Side-chain replacements in a minibinder against Francci3_3418

The target was the sporulation-specific cell division protein Francci3_3418 from Frankia casuarinae. Its site combined a helix near the C-terminus with a patch of strands and adjoining loops.

Target sequence: MLRHSSTPAHVVARDLSVDYVTEEGEREAIPGTLRYDPADPFAVELILRPGEEAITWIFARALLAEGIEVPAGTGDVRIRPTRSKGQTVITVSLSSPSGHADLELAKSKVTAFLADCHGQVPAGRESNGIDWNNELHMLLRTRNT

Starting 76-residue binder: MSESLYERAYRVLRMLAVANGQSSSEDGRWHAKAPFKLDGDDVTAEIYINDDDEVVLKIYDKNGNLETTVTFKKVQ

Predicted starting complex, target first:
Amino acid sequence: MLRHSSTPAHVVARDLSVDYVTEEGEREAIPGTLRYDPADPFAVELILRPGEEAITWIFARALLAEGIEVPAGTGDVRIRPTRSKGQTVITVSLSSPSGHADLELAKSKVTAFLADCHGQVPAGRESNGIDWNNELHMLLRTRNT
Amino acid sequence: MSESLYERAYRVLRMLAVANGQSSSEDGRWHAKAPFKLDGDDVTAEIYINDDDEVVLKIYDKNGNLETTVTFKKVQ
């Protein structure tokens, strides 16, 4: 992980090749990035660069962590371990009103990313720095700049 | 701490939504509903983005009656 010299944040990012699985069962590799910012401790971003424009999906870190072990998710992002050419890969299925996609990620890349994320904010500790009741009180009672 | 009130409300909304299992593309319309204790009372907070791209916070009492609505607009 490279640290940006002008920010104190410990953002975790790992580039990886993502296989898009076509309807015919062919694999097309596209560049991708997994990103985690401890300031938004519940979320991970999957950034896909199939062309000039990046496409970003946001979902729970806990969903990814569960999905590398057992099928996880019931909504727009579903994650599960699967077999591809004799190897375990992590399949991420994305759904939107405009369509759906199945993506395959190398398990080693996902596992290393999660280890880095958990080094920043341990699993189960996402809320430790957040006082939810105080956040609601502030929104209800004050005009913060 | 240059965060506007809108930005703070949006951050709370997105964090709650993702914590509750929502996922979306970057421009998704987040929605979260969660129980809280407010001054000792059980309430439900609902936070979402309306059709005018404003963050709306609603507080419902224990019987489901709407008690409070606050709307946060982007300010320059």

All structures and binding outcomes described here were computed by prediction, and none was measured.

Initially, the binder's first helix lay against target D40, F42, W132, E135 and L139. The following loop paired with the target strand carrying T56 and I58, and the binder's strands covered target L136 and L140. Each round modified the parent, meaning the best design so far.

Round 1 combined V12->L, M15->R and S24->V, and predicted affinity fell sharply. In the binder helix, L12 moved from target E135 and L139 to W132 and L136, while R15 traded packing on target D40 for a hydrogen bond to the A39 backbone. Loop residue V24 kept the backbone pairing with target I58. Binder R14 lost target E45 and I58, suggesting a disturbed helix fit.

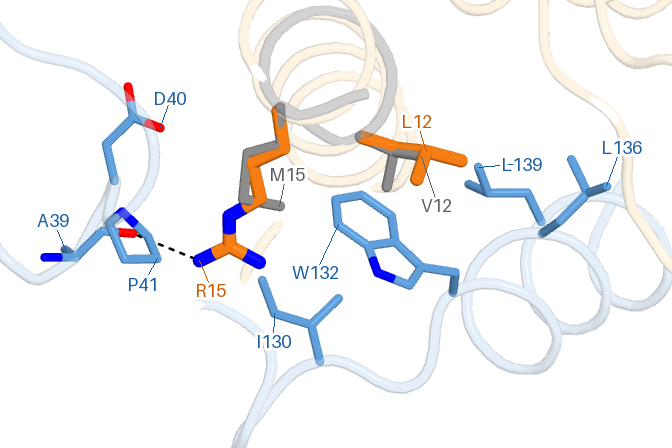
M15->R and V12->L near target D40, W132 and L136, with old side chains gray, new ones orange and target residues blue. Dashes in these pictures mark polar contacts in a single prediction; some don't hold up in repeat predictions, and the text doesn't count them.

In round 2, R8->N and F72->W left predicted affinity about the same, and the parent was kept. The short, neutral N8 lost the salt bridge to target E135, but binder R11 formed one, perhaps compensating. On the last strand, W72 lay against target L139 as phenylalanine had.

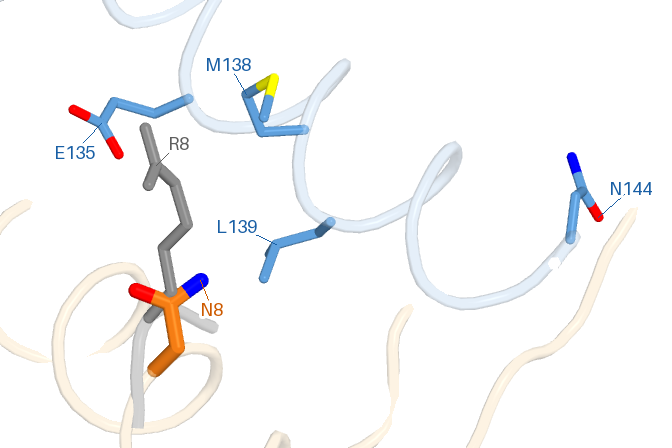
R8->N near target E135, M138 and L139.

Round 3 introduced S4->N, R14->Y, M15->I and Q22->F, with a large fall in predicted affinity. No reliable pose emerged, so new contacts could not be assigned. Tyrosine could not reproduce the salt bridges from binder R14 to target D40 and E45, a plausible but unisolated cause.

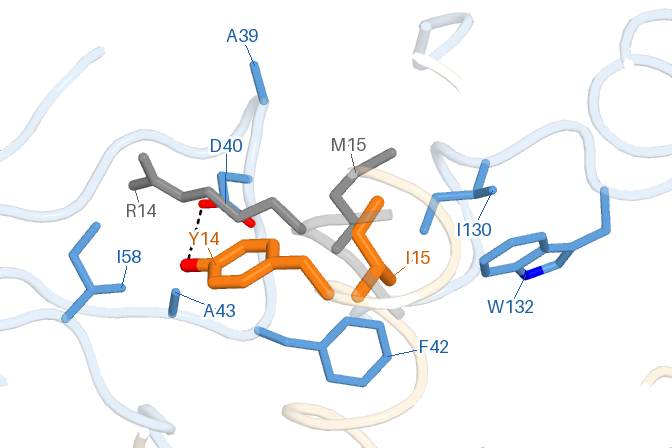
M15->I and R14->Y near target D40, I58 and W132.

With L5->Y, V12->R and F36->M in round 4, predicted affinity hardly moved, and the parent stayed. Binder Y5 added target M138, and R12 formed a salt bridge with target E135. Strand residue M36 still covered target W132 and L136. The binder helix lost packing on target L139, which may have offset the gains.

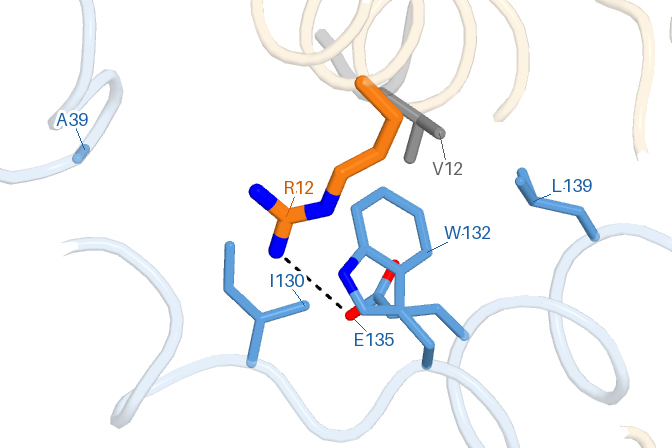
V12->R near target I130, W132 and E135.

Round 5 made S23->N, S25->V, F36->Y and A45->W, and predicted affinity dropped steeply. The pose shifted, with loop residue 23 switching its hydrogen bond from the target V77 backbone to that of A60, and V25 reaching beyond target W57 to D76, S95 and S96. Binder Y36 and W45 both met target L136, where their added bulk may have displaced the binder.

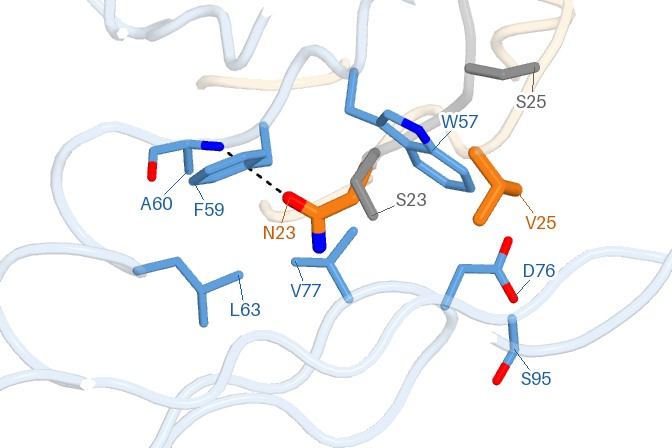
S23->N and S25->V near target W57, F59 and V77.

Round 6 brought M15->Q, S25->P and E26->A, and predicted affinity rose. Where methionine had only packed, the amide of Q15 hydrogen-bonded to target D40 while its side chain lay against F42, I130 and W132, apparently suiting this partly polar surface. The pose shifted, with binder P25 making a backbone hydrogen bond to target D76 and A26 losing the pairing with target T56. The replacements shared the credit, and all were carried forward.

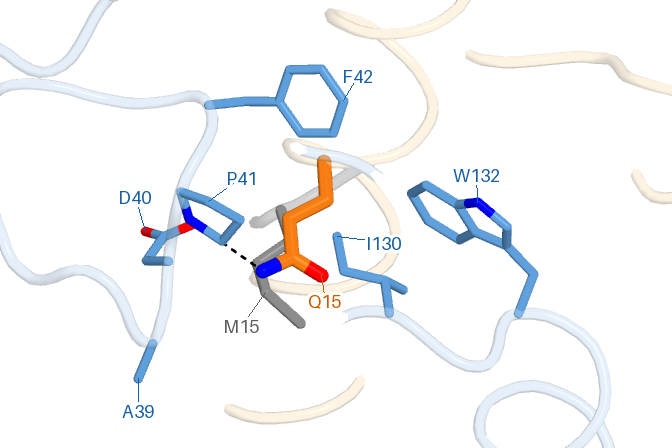
M15->Q near target D40, F42, I130 and W132.

After S24->L, F36->Y and D39->H in round 7, predicted affinity fell far below that of the new parent. In a shifted pose, binder L24 left target D76 and V77 for W57 and I58. Binder H39 lost the aspartate's hydrogen bond to target H137, although Y36 formed one instead. Binder Q15 also lost its bond to target D40, so the larger side chains may have unsettled distant contacts.

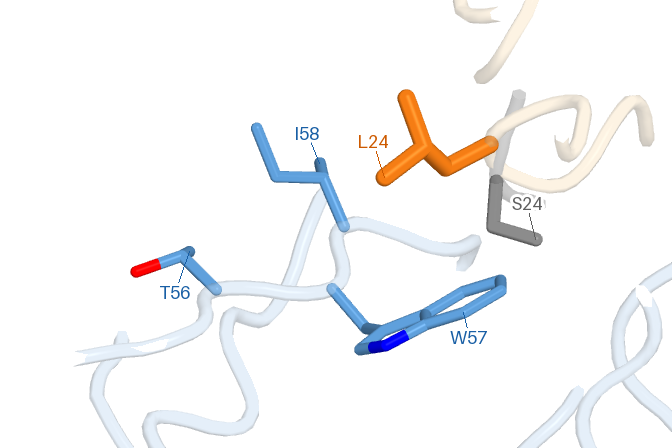
S24->L near target T56, W57 and I58, with the old binder overlaid on the new pose.

Round 8 tested Q15->R, P25->S and V70->I, which lowered predicted affinity. Binder R15 gained a salt bridge to target D40 but gave up packing on F42 and I130. Binder S25 rested on target W57 without the bond to D76, and I70 moved from target R143 to L140. The new charge pair seemingly did not repay the losses, which included the bridge from binder R8 to target E135.

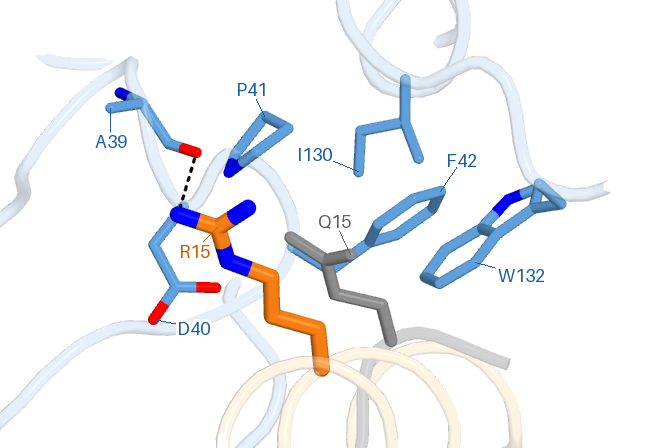
Q15->R near target A39, D40 and W132.

P25->R and L38->N followed in round 9, and predicted affinity fell. The pose shifted, and R25 lay on target W57 rather than bonding to D76. Strand residue N38 only grazed target H137, against which leucine had packed, suggesting that a polar side chain covered this helix face poorly.

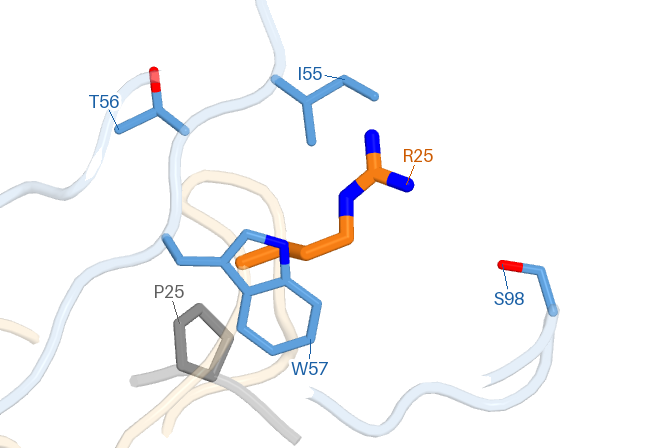
P25->R near target T56 and W57, with the old binder overlaid on the new pose.

Round 10 paired S24->G with F36->L, and predicted affinity rose slightly. Binder G24 exchanged bonds to target D76 and V77 for backbone pairing with I58, which requires no side chain. Binder L36 covered target W132 and L136 as phenylalanine had, with less bulk. Either could have helped, and both entered the parent.

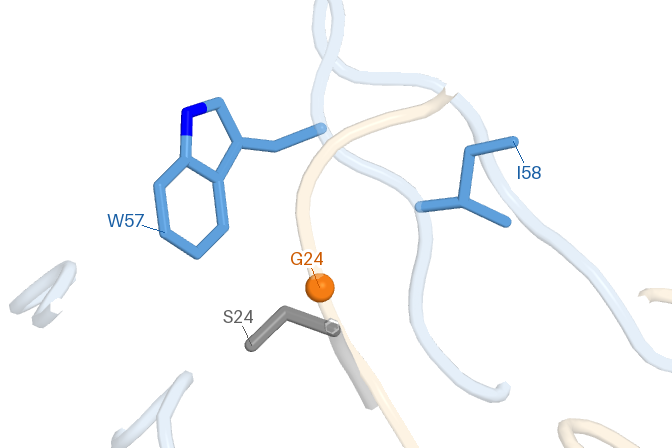
S24->G near target W57 and I58, with the old binder overlaid on the new pose.

In round 11, Q15->R, V18->S and P25->S produced a large drop in predicted affinity. Binder R15 bridged to target E135, while R8 and R11 lost their bridges to it. Binder S18 retained target F42 and A43 but lost A60, and S25 touched target W57 as proline had. Placing a hydroxyl in the nonpolar patch around position 18 may have been costly.

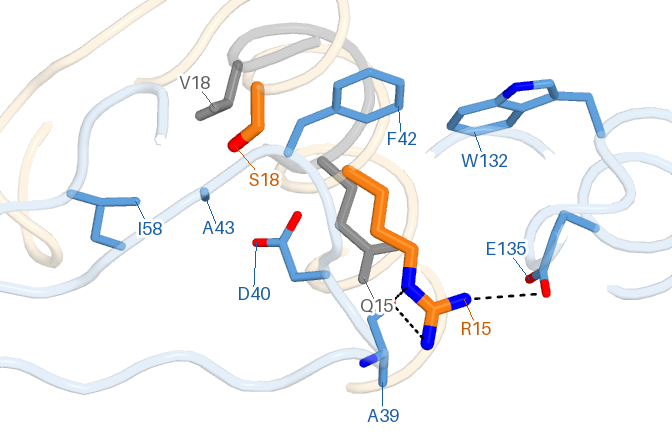
Q15->R and V18->S near target D40, F42, A43 and E135.

Round 12 combined S2->P, Y10->K, Q15->R and T69->E. Predicted affinity was essentially unchanged, and the parent was retained. Of these positions only 15 steadily touched the target, with arginine bridging to target D40 and E135 as binder R8 and R11 again lost E135. Arginine thus appeared to redistribute charge pairs without a net benefit.

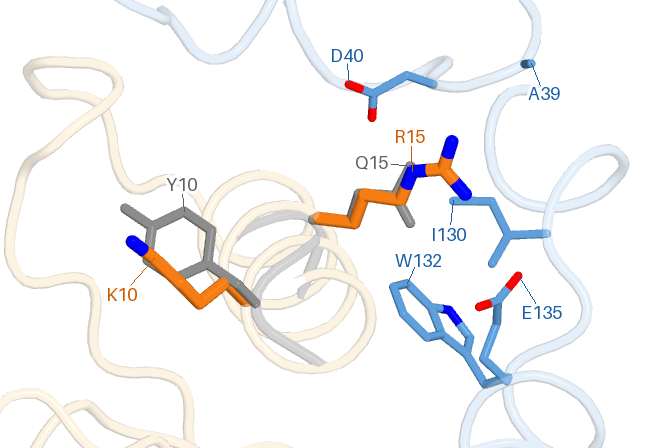
Q15->R and Y10->K, shown with target D40, W132 and E135.

Round 13 introduced S4->T, L5->M, Y10->K and L13->N, and predicted affinity rose, making this the parent. Binder M5 lay against target T142 as leucine had, and the other replaced positions made no lasting contact. The contacts did not explain the gain.

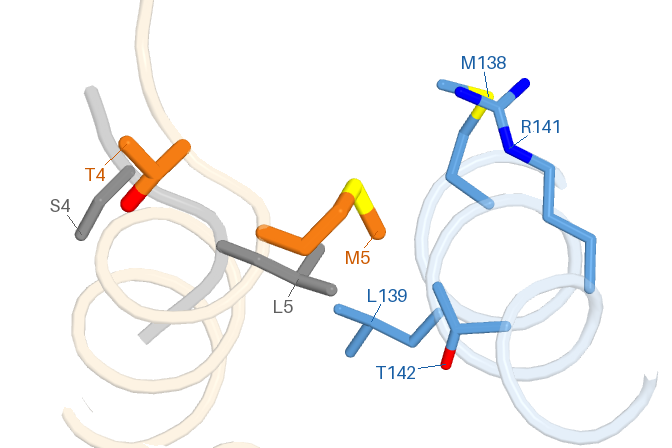
L5->M and S4->T, shown with target M138, L139 and T142.

With M5->Q, L16->Q and A26->V in round 14, predicted affinity declined. Binder Q5 left target T142 and hydrogen-bonded to the M138 backbone, while V26 kept alanine's contacts. Binder Q16 still met target W132, but its amide was probably a poorer partner for the ring than leucine. Neighboring Q15 also lost its hydrogen bond to target D40.

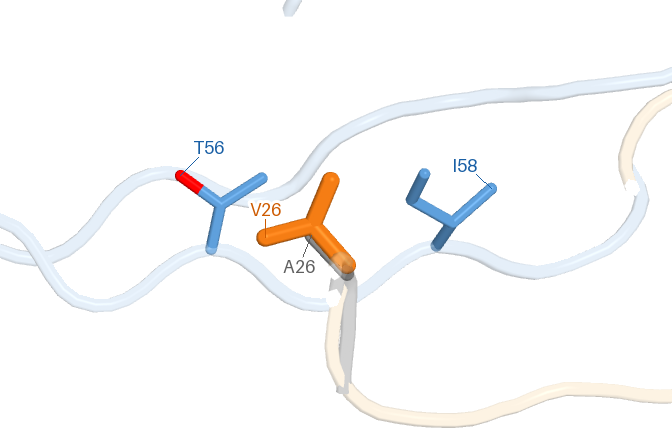
A26->V near target T56 and I58.

Round 15 made M5->Q, Q15->M, T68->A and F72->H, and predicted affinity held roughly level, leaving the parent in place. Binder M15 kept target I130 but lost D40 and W132, and A68 lost target R143. New hydrogen bonds from binder Q5 and H72 to the backbones of target M138 and L139, respectively, may have compensated.

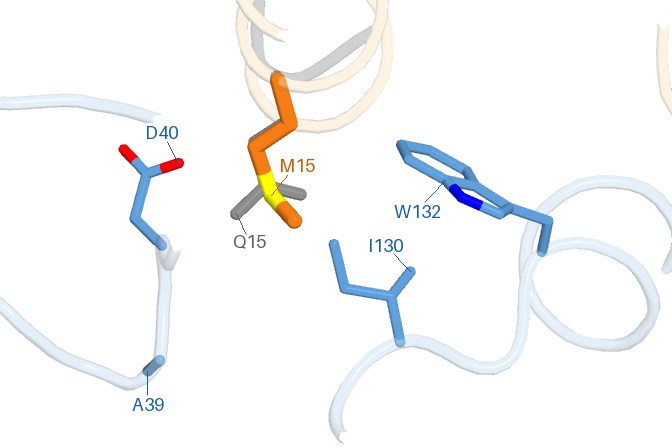
Q15->M near target D40, I130 and W132.

The best design came from round 13 and carried S4->T, L5->M, Y10->K, L13->N, M15->Q, S24->G, S25->P, E26->A and F36->L. Its interface was modelled with confidence, and its predicted affinity was far above that of the start.

Final sequence: MSETMYERAKRVNRQLAVANGQSGPADGRWHAKAPLKLDGDDVTAEIYINDDDEVVLKIYDKNGNLETTVTFKKVQ

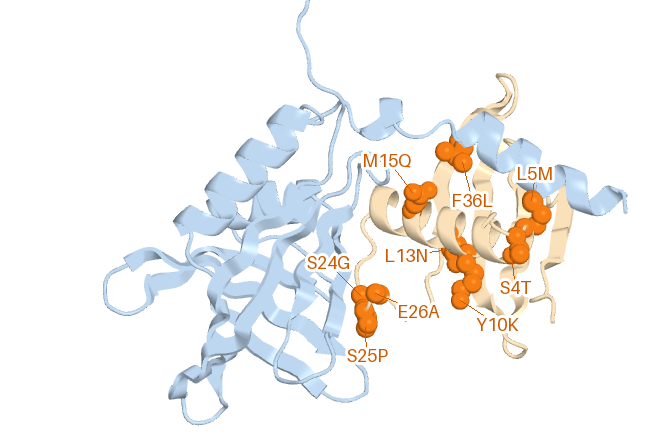
The final complex, with the target pale blue, the binder pale orange and side chains that differ from the start shown as orange spheres.

Overall, the predictions favored nonpolar cover for the target helix at W132, L136, L139 and L140, supplied by binder V12, L16, L36, L38, L57, I59 and F72, and for the patch around target F42, supplied by binder V18 and A19. The target's acidic residues took charged or polar partners, with binder R8 and R11 at target E135, and binder R14 and Q15 at target D40. Methionine or arginine at position 15 was tolerated in some combinations, but no round introducing either raised predicted affinity. Binder D39 hydrogen-bonded to target N133 and H137. Along the target strand, the predictions favored a compact G24, P25 and A26 loop, paired through its backbone with target I58 and T56.

Because replacements always came in groups, the features to avoid remained inferences. The predictions disfavored designs with polar residues at binder positions 16, 18 or 38, valine or leucine at 24, tyrosine at 14 or 36, tryptophan at 45, or loss of the proline at 25.